# Fitting an antibody to a bacterial toxin

The surface this antibody covers is a patch of largely hydrophobic strands, bordered by helices rich in charged side chains. It belongs to the toxin component of a Micrococcales toxin-antitoxin system.

Target sequence: MRRLHDSARKHFRRDRLTEAGVLYAAQHSLYQVPLDDEDDPRRWLMLGFDDSGRMLELVVLVFDSGDELIIHAMKARPQYLDLLT

Starting antibody, heavy and light variable domains: VH: QVQLQESGPGLVKPSETLSLTCSISGVDLEDVYFSWIRQSPGKGLEWIGYITYYGFSQYNPSLKSRLTISVDTSKNQFSLKITSVTAADTAVYYCASGTEDDDWSLAYWGQGTPVTVSS VL: EIVLTQSPATLSVSPGGRASLSCRASQSVDNYLSWYQQKPGQAPRLVIYGASKRATDISPRFSGSRSGTDFNLTISRMQSGDFAVYFCQQNRLFPFTFGQGTKLEIK

Predicted starting complex, target first:
Amino acid sequence: MRRLHDSARKHFRRDRLTEAGVLYAAQHSLYQVPLDDEDDPRRWLMLGFDDSGRMLELVVLVFDSGDELIIHAMKARPQYLDLLT
Amino acid sequence: QVQLQESGPGLVKPSETLSLTCSISGVDLEDVYFSWIRQSPGKGLEWIGYITYYGFSQYNPSLKSRLTISVDTSKNQFSLKITSVTAADTAVYYCASGTEDDDWSLAYWGQGTPVTVSS
Amino acid sequence: EIVLTQSPATLSVSPGGRASLSCRASQSVDNYLSWYQQKPGQAPRLVIYGASKRATDISPRFSGSRSGTDFNLTISRMQSGDFAVYFCQQNRLFPFTFGQGTKLEIK
Repeated sequence: MRRLHDSARKHFRRDRLTEAGVLYAAQHSLYQVPLDDEDDPRRWLMLGFDDSGRMLELVVLVFDSGDELIIHAMKARPQYLDLLT
Repeated sequence: QVQLQESGPGLVKPSETLSLTCSISGVDLEDVYFSWIRQSPGKGLEWIGYITYYGFSQYNPSLKSRLTISVDTSKNQFSLKITSVTAADTAVYYCASGTEDDDWSLAYWGQGTPVTVSS
Repeated sequence: EIVLTQSPATLSVSPGGRASLSCRASQSVDNYLSWYQQKPGQAPRLVIYGASKRATDISPRFSGSRSGTDFNLTISRMQSGDFAVYFCQQNRLFPFTFGQGTKLEIK
């Protein structure tokens, strides 16, 4: 199950984000890299486009259970596009 | 007002590890990324790498095998380690950060800390 | 890696004069180019970002421009505080790189 933690909402007003858009970007992420080694939960950086076509950067906790918790979300920096190639 | 301060030993023996810390204040860490940059005598400026507050980093390929950049958000600090140093690592080391408008342009710099690699 | 080539290596200008410094990128960096000023014993100071935008508290005597992969920094009505080394820096593609510098000195 994928959910948002309140910490992921810090930039919602600034970047005009919605919970649905953040969940969409996480579900359809194009780039995923672990931020920690061999932890439970493991932290991941994910890059994905929301439903309006903007690239978001997300930090997601992935538990051994398969549950996911998004703890950071904002409009991705354009230089991160290099990571998609 | 954003302030950065480098700290660490100024002299490191060859083959040992260079270890530096940067303390940062006056900014929300989530809004910026942090860079290490060095300037050696007779050479220009070299971008070592960067790190975000959540710990994503990229390293200059020329240093990647010897380099670790890390962040401690509870202390508002980020750090640099370069292993197996040689005289080529002698430089002034800077920590720096961008602004919300252009994260990759370095608007804020520490004063710099000279590091000499010598026996 | 993107190479930035600055010219000239040294530029001599009389006080009150005009300086024009060049930076050429080995491939497109769009407008992701910055200029830094560095005086002896000091950290670099951002003067121009985004090819042409002045950083906070930078005099309008400083202007930046772009033509393709060629970038220029122009300083008009040179004052004593403007004589320094200037570096260009690209932030389009990692690893981000700096030019080798242009020393701007009193003629």

Every structure and every effect on binding here is a computed best guess, not a measurement. Numbering is sequential along each chain. Antibody residues are marked heavy or light, and all others belong to the target. Each mutant is built on the baseline, the best design so far, and compared with it.

1. The swaps are heavy T52→L and heavy W104→N. The threonine grazes Y80, while the tryptophan lies against R77, Q79 and Y80 and hydrogen-bonds to Q79. Should the binder carry both, its affinity is predicted to fall. The leucine settles against R77 and Y80, but the asparagine only skims R77, P78 and Q79. Losing the broad ring may outweigh what the leucine adds.

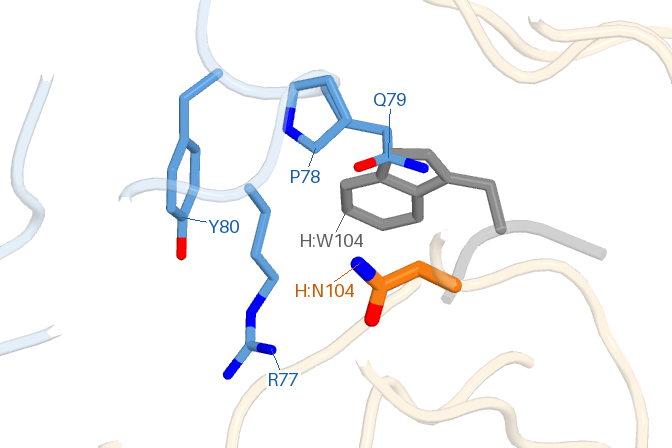
Heavy W104→N, with the old side chain gray, the new one orange, and target R77, P78, Q79 and Y80 blue. Each close-up shows one of several predicted models, with close polar atoms joined by dashes; a bond that most other predictions lack is treated as absent in the text.

2. Heavy E30→Q neutralizes a salt-bridge partner of K10, and heavy Q58→F replaces a glutamine that brushes L83. Compared with the baseline, the pair is predicted to roughly preserve affinity, and it is not kept. The new glutamine sits loosely by K10, H11 and H72, and the phenylalanine finds no lasting partner. A new salt bridge from heavy E100 to K75 may offset the lost one.

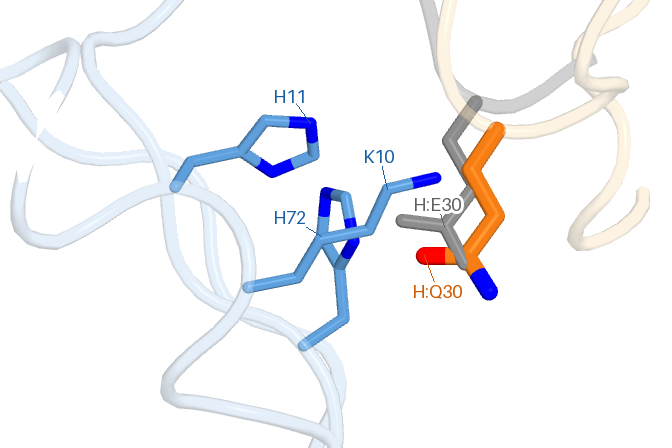
Heavy E30→Q beside target K10, H11 and H72.

3. Heavy E30→P removes the same acid, while heavy F56→W enlarges a ring nestled among V33, L35, L45, Y80 and L83. Against the baseline, this lowers predicted affinity. The proline rests on K10, heavy D28 also loses its salt bridge to that lysine, and the tryptophan no longer presses on V33. Lost charge pairing or poorer ring fit could be responsible.

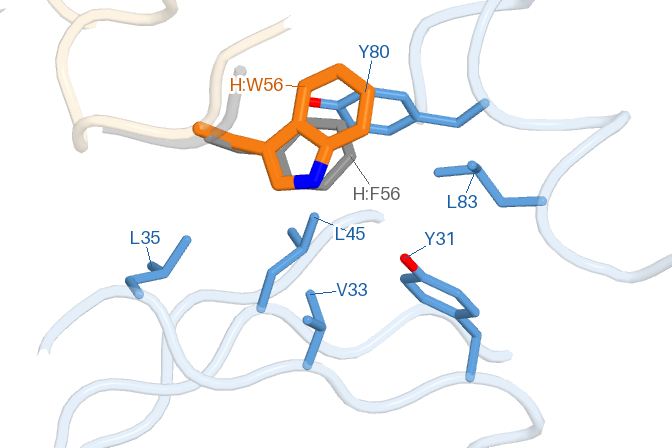
Heavy F56→W among target V33, L35, L45, Y80 and L83.

4. Heavy Y54→F deletes a hydroxyl. The tyrosine lies against L35, L45, E57, V59 and H72, hydrogen-bonds to E57 and Y80, and has a backbone hydrogen bond with R43. For this mutant, binding is expected to deteriorate. The phenylalanine retains only V59 and H72, and neighboring heavy Y53 lets go of H72. The hydroxyl probably anchors the ring by satisfying polar groups in otherwise greasy surroundings.

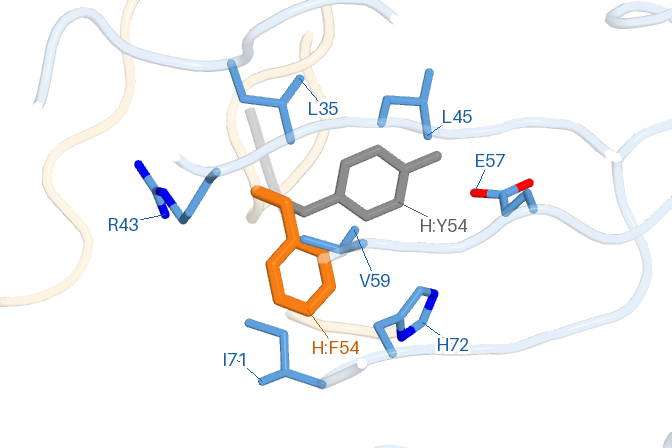
Heavy Y54→F among target L35, R43, L45, E57, V59 and H72.

5. Heavy Y54→R replaces that same tyrosine, and light L93→K replaces a leucine that grazes D82. As a result, predicted affinity decreases. The lysine forms a salt bridge with D82. The arginine keeps R43, V59 and H72 but gives up L35, L45, E57 and Y80, suggesting that a flexible cation cannot stand in for the ring.

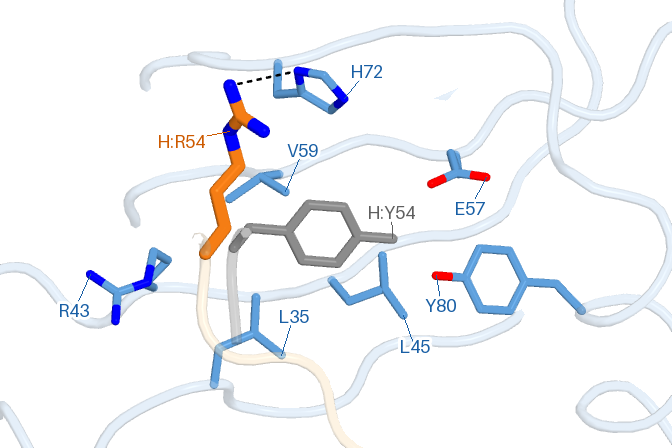
Heavy Y54→R among target L35, R43, L45, E57, V59, H72 and Y80.

6. Heavy Q58→K changes the residue brushing L83, and heavy S105→A changes one with no stable contact. Should the binder carry these, its affinity is expected to fall. The lysine still only brushes L83, and the alanine stays clear. The cost may be indirect, since heavy Y53 loosens against H72 and heavy W104 loses its hydrogen bond to Q79.

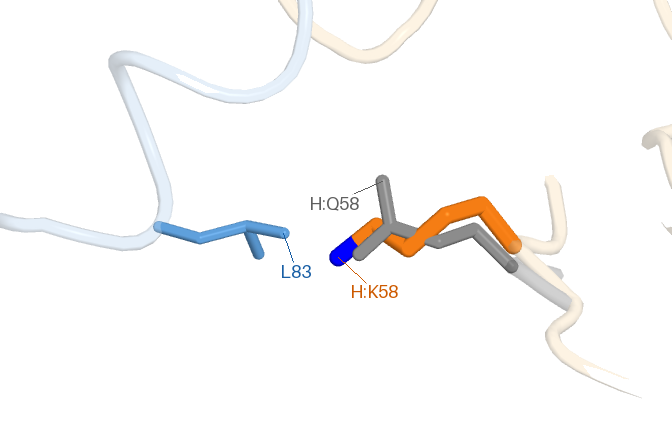
Heavy Q58→K beside target L83.

7. Heavy T52→P and light L93→K alter residues that skim Y80 and D82, respectively. Compared with the baseline, they are predicted to reduce affinity. Both contacts stay faint. This time the lysine makes no salt bridge, and light R92 loses its own with D82, which may explain the drop. Placing a charge near its opposite does not guarantee a pair.

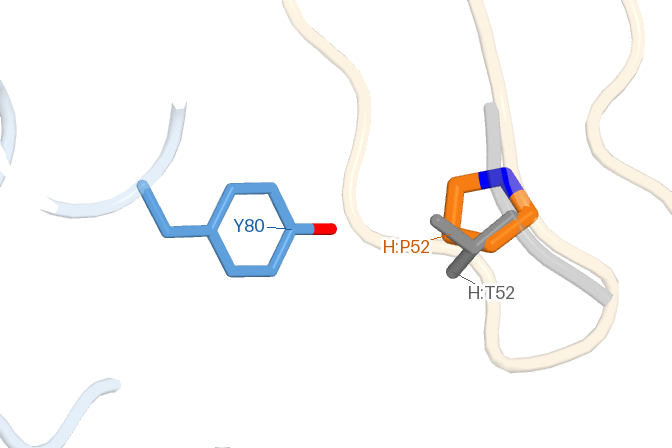
Heavy T52→P beside target Y80.

8. Heavy S57→A trims a serine with no steady hold on the target. Against the baseline, it raises predicted affinity and is carried forward. The alanine makes no lasting contact either, but heavy E100 pairs with K75, heavy W104 leans on M74 while losing its Q79 hydrogen bond, and light Y32 meets P78. A subtle change in loop shape may reseat the antibody.

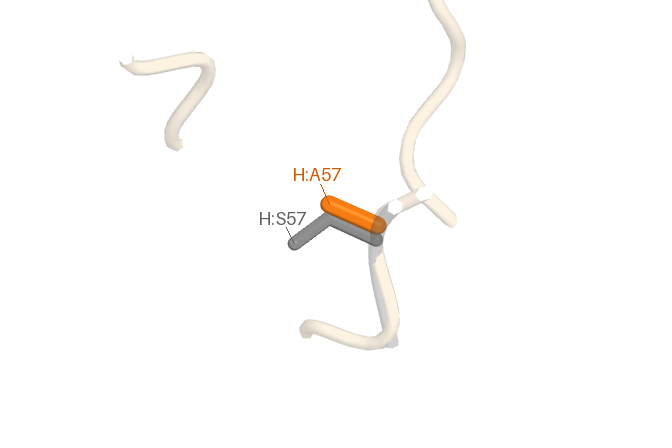
Heavy S57→A, with no target residue close enough to draw.

9. Heavy A57→S restores the serine at that noncontacting position, and light L93→I reshapes the side chain grazing D82. As a result, modelled affinity decreases. Neither position gains a contact, while heavy E100 parts from K75 and heavy W104 from M74. Those contacts arrive with the alanine, so the reversal is the natural suspect, though the isoleucine may contribute.

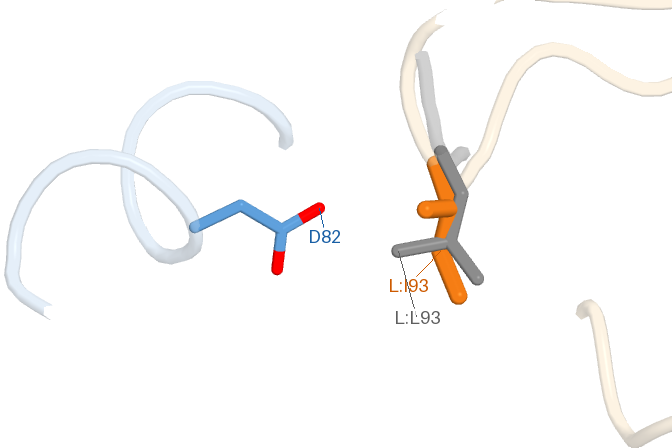
Light L93→I beside target D82.

10. Heavy T52→S shortens a residue now brushing R77 and Y80, and light L93→V shortens the one by D82. For this mutant, binding is predicted to deteriorate. The valine still grazes D82, but the serine drops out of contact and heavy Y53 releases H72. The threonine's methyl group may help position the loop, although the paired swap leaves that uncertain.

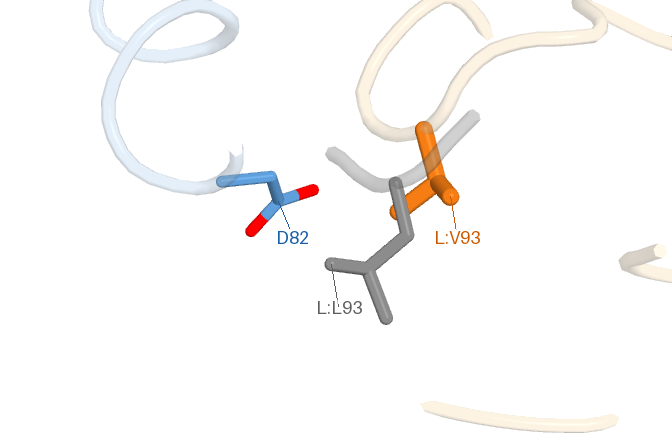
Light L93→V beside target D82.

11. Heavy Y33→F alters a ring that skims R77, and heavy F56→L replaces the ring among V33, L35, L45, Y80 and L83. Should the binder carry both, its affinity is predicted to fall steeply. Heavy F33 has no stable contact, and the leucine misses V33 and L83. It probably underfills this hydrophobic patch.

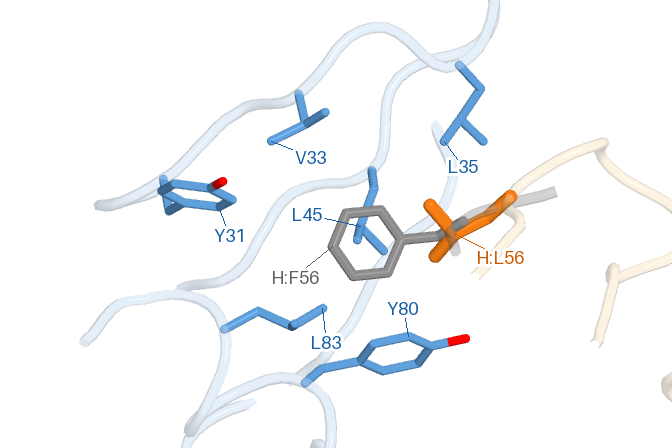
Heavy F56→L among target V33, L35, L45, Y80 and L83.

12. Heavy F56→A, on its own, cuts that same ring back to a methyl group. Compared with the baseline, it is predicted to reduce affinity sharply. The antibody can no longer be placed reliably, so there are no new contacts to interpret. The ring's burial appears to be a mainstay of the interface.

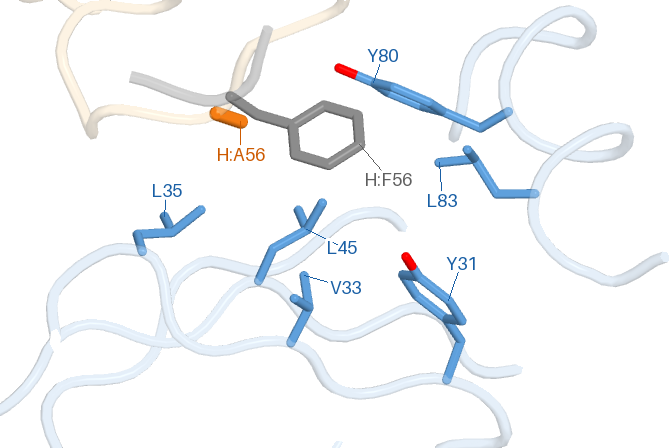
Heavy F56→A with target V33, L35, L45, Y80 and L83.

13. Heavy D103→G removes an aspartate that pairs with R77 in the starting design but now only grazes Q79. The swap keeps predicted affinity about at baseline and is not adopted. The glycine just brushes P78, which suggests that the acid contributes little in this arrangement.

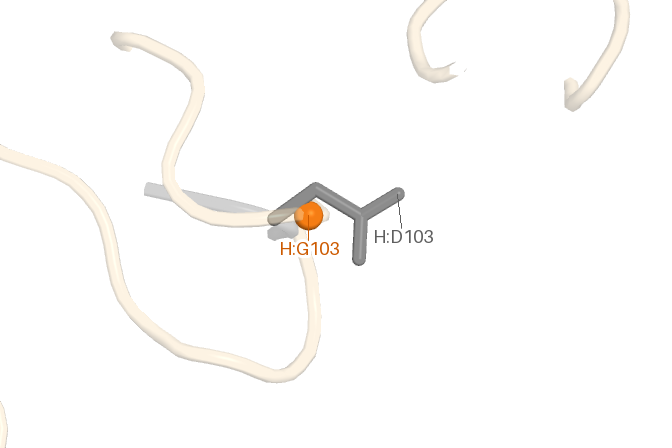
Heavy D103→G, with no target residue near enough to show.

14. Heavy E30→D shortens an acid now sitting loosely by K10, H11, H72 and M74, while heavy Y33→D replaces the ring skimming R77. As a result, predicted affinity increases, and both swaps join the baseline. Heavy D30 makes a backbone hydrogen bond with K10, and heavy D33 forms a salt bridge with R77. Turning a glancing contact into a charge pair plausibly helps, but neither swap is tested alone.

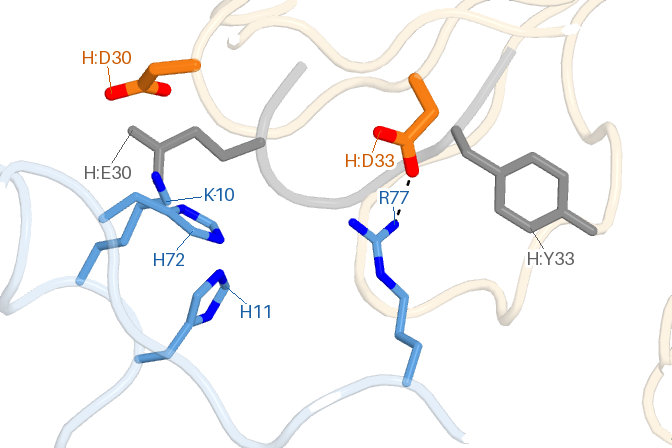
Heavy E30→D and heavy Y33→D with target K10, H11, H72 and R77.

15. Heavy T52→Y enlarges the residue brushing R77 and Y80. Heavy Y54→R replaces a ring that now rests on L45, V59 and H72 and hydrogen-bonds to E57, R77 and Y80. For this mutant, binding is expected to deteriorate severely. No trustworthy bound arrangement emerges. Crowding at heavy position 52 may compound the loss of the anchoring tyrosine.

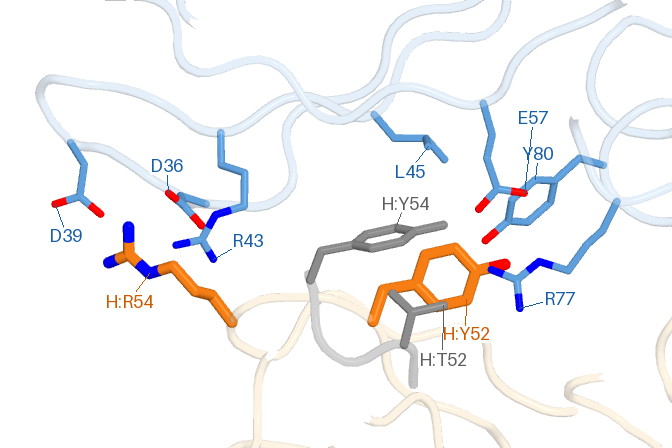
Heavy Y54→R and heavy T52→Y laid onto the earlier design's pose, near target R43, L45, E57, R77 and Y80.

16. Heavy D102→V replaces an acid with no steady partner, and light F94→P replaces a ring lying against Q79. Should the binder carry both, its affinity is predicted to rise, so they enter the baseline. Neither new residue holds the target, but heavy D28 and heavy D30 now form salt bridges with K10. Altered loop shapes might be the cause, as the local contacts do not explain the gain.

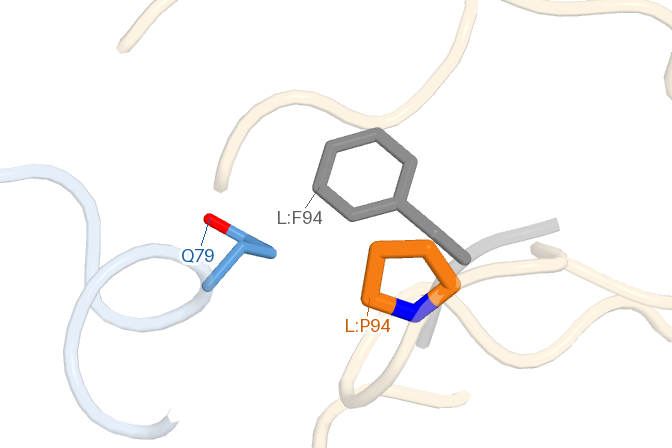
Light F94→P beside target Q79.

17. Heavy Y54→K replaces the tyrosine, here set against L35, L45, V59 and H72 and hydrogen-bonded with R43, E57 and Y80. Heavy D103→I changes the acid grazing Q79. Compared with the baseline, the pair is predicted to reduce affinity greatly. The complex is too uncertain to read contacts from, but earlier mutants point to the missing tyrosine as the likelier cause.

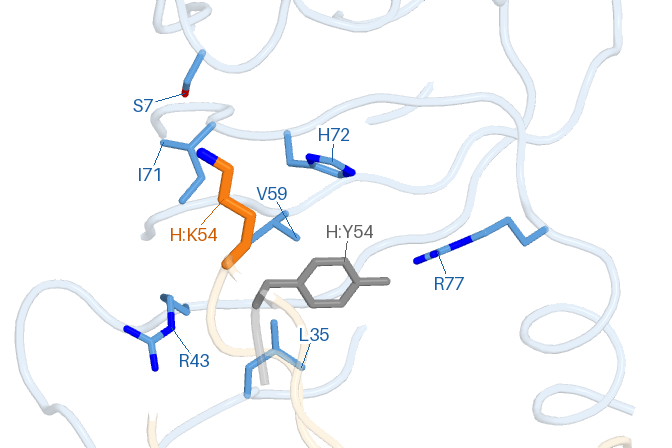
Heavy Y54→K with target L35, R43, V59, H72 and R77.

The best design overall is mutant 16, which is predicted to bind far better than the start and has a confidently modelled interface. It carries heavy E30→D, heavy Y33→D, heavy S57→A, heavy D102→V and light F94→P.

Final sequence: VH: QVQLQESGPGLVKPSETLSLTCSISGVDLDDVDFSWIRQSPGKGLEWIGYITYYGFAQYNPSLKSRLTISVDTSKNQFSLKITSVTAADTAVYYCASGTEDVDWSLAYWGQGTPVTVSS VL: EIVLTQSPATLSVSPGGRASLSCRASQSVDNYLSWYQQKPGQAPRLVIYGASKRATDISPRFSGSRSGTDFNLTISRMQSGDFAVYFCQQNRLPPFTFGQGTKLEIK

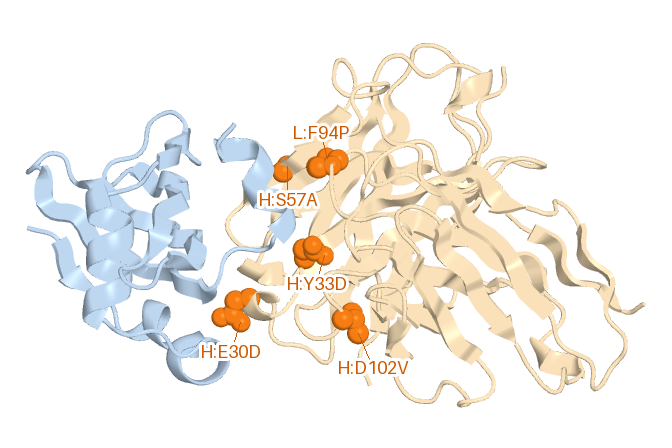
The final complex, with the target pale blue, the antibody pale orange, and side chains that differ from the start as orange spheres.

So what does this target want? The predictions favor an aromatic core over its strands. Heavy 54 calls for tyrosine, whose ring covers hydrophobic residues while its hydroxyl reaches E57 and Y80. Heavy 56 calls for phenylalanine, spanning the patch from V33 to L83. Heavy Y53 on H72 and heavy W104 on M74 and R77 extend that core.

Around it, the predictions favor complementary charges: aspartates at heavy 28, 30 and 31 for K10, heavy D33 for R77, heavy E100 for K75, and light R92 for D82. They also favor alanine at heavy 57 and, as a pair, valine at heavy 102 with proline at light 94, apparently for indirect reasons.

The swaps they most clearly discourage are removing the hydroxyl or ring at heavy 54 and resizing heavy 56. Heavy T52 and light L93 also look best left alone, though that evidence comes only from paired swaps.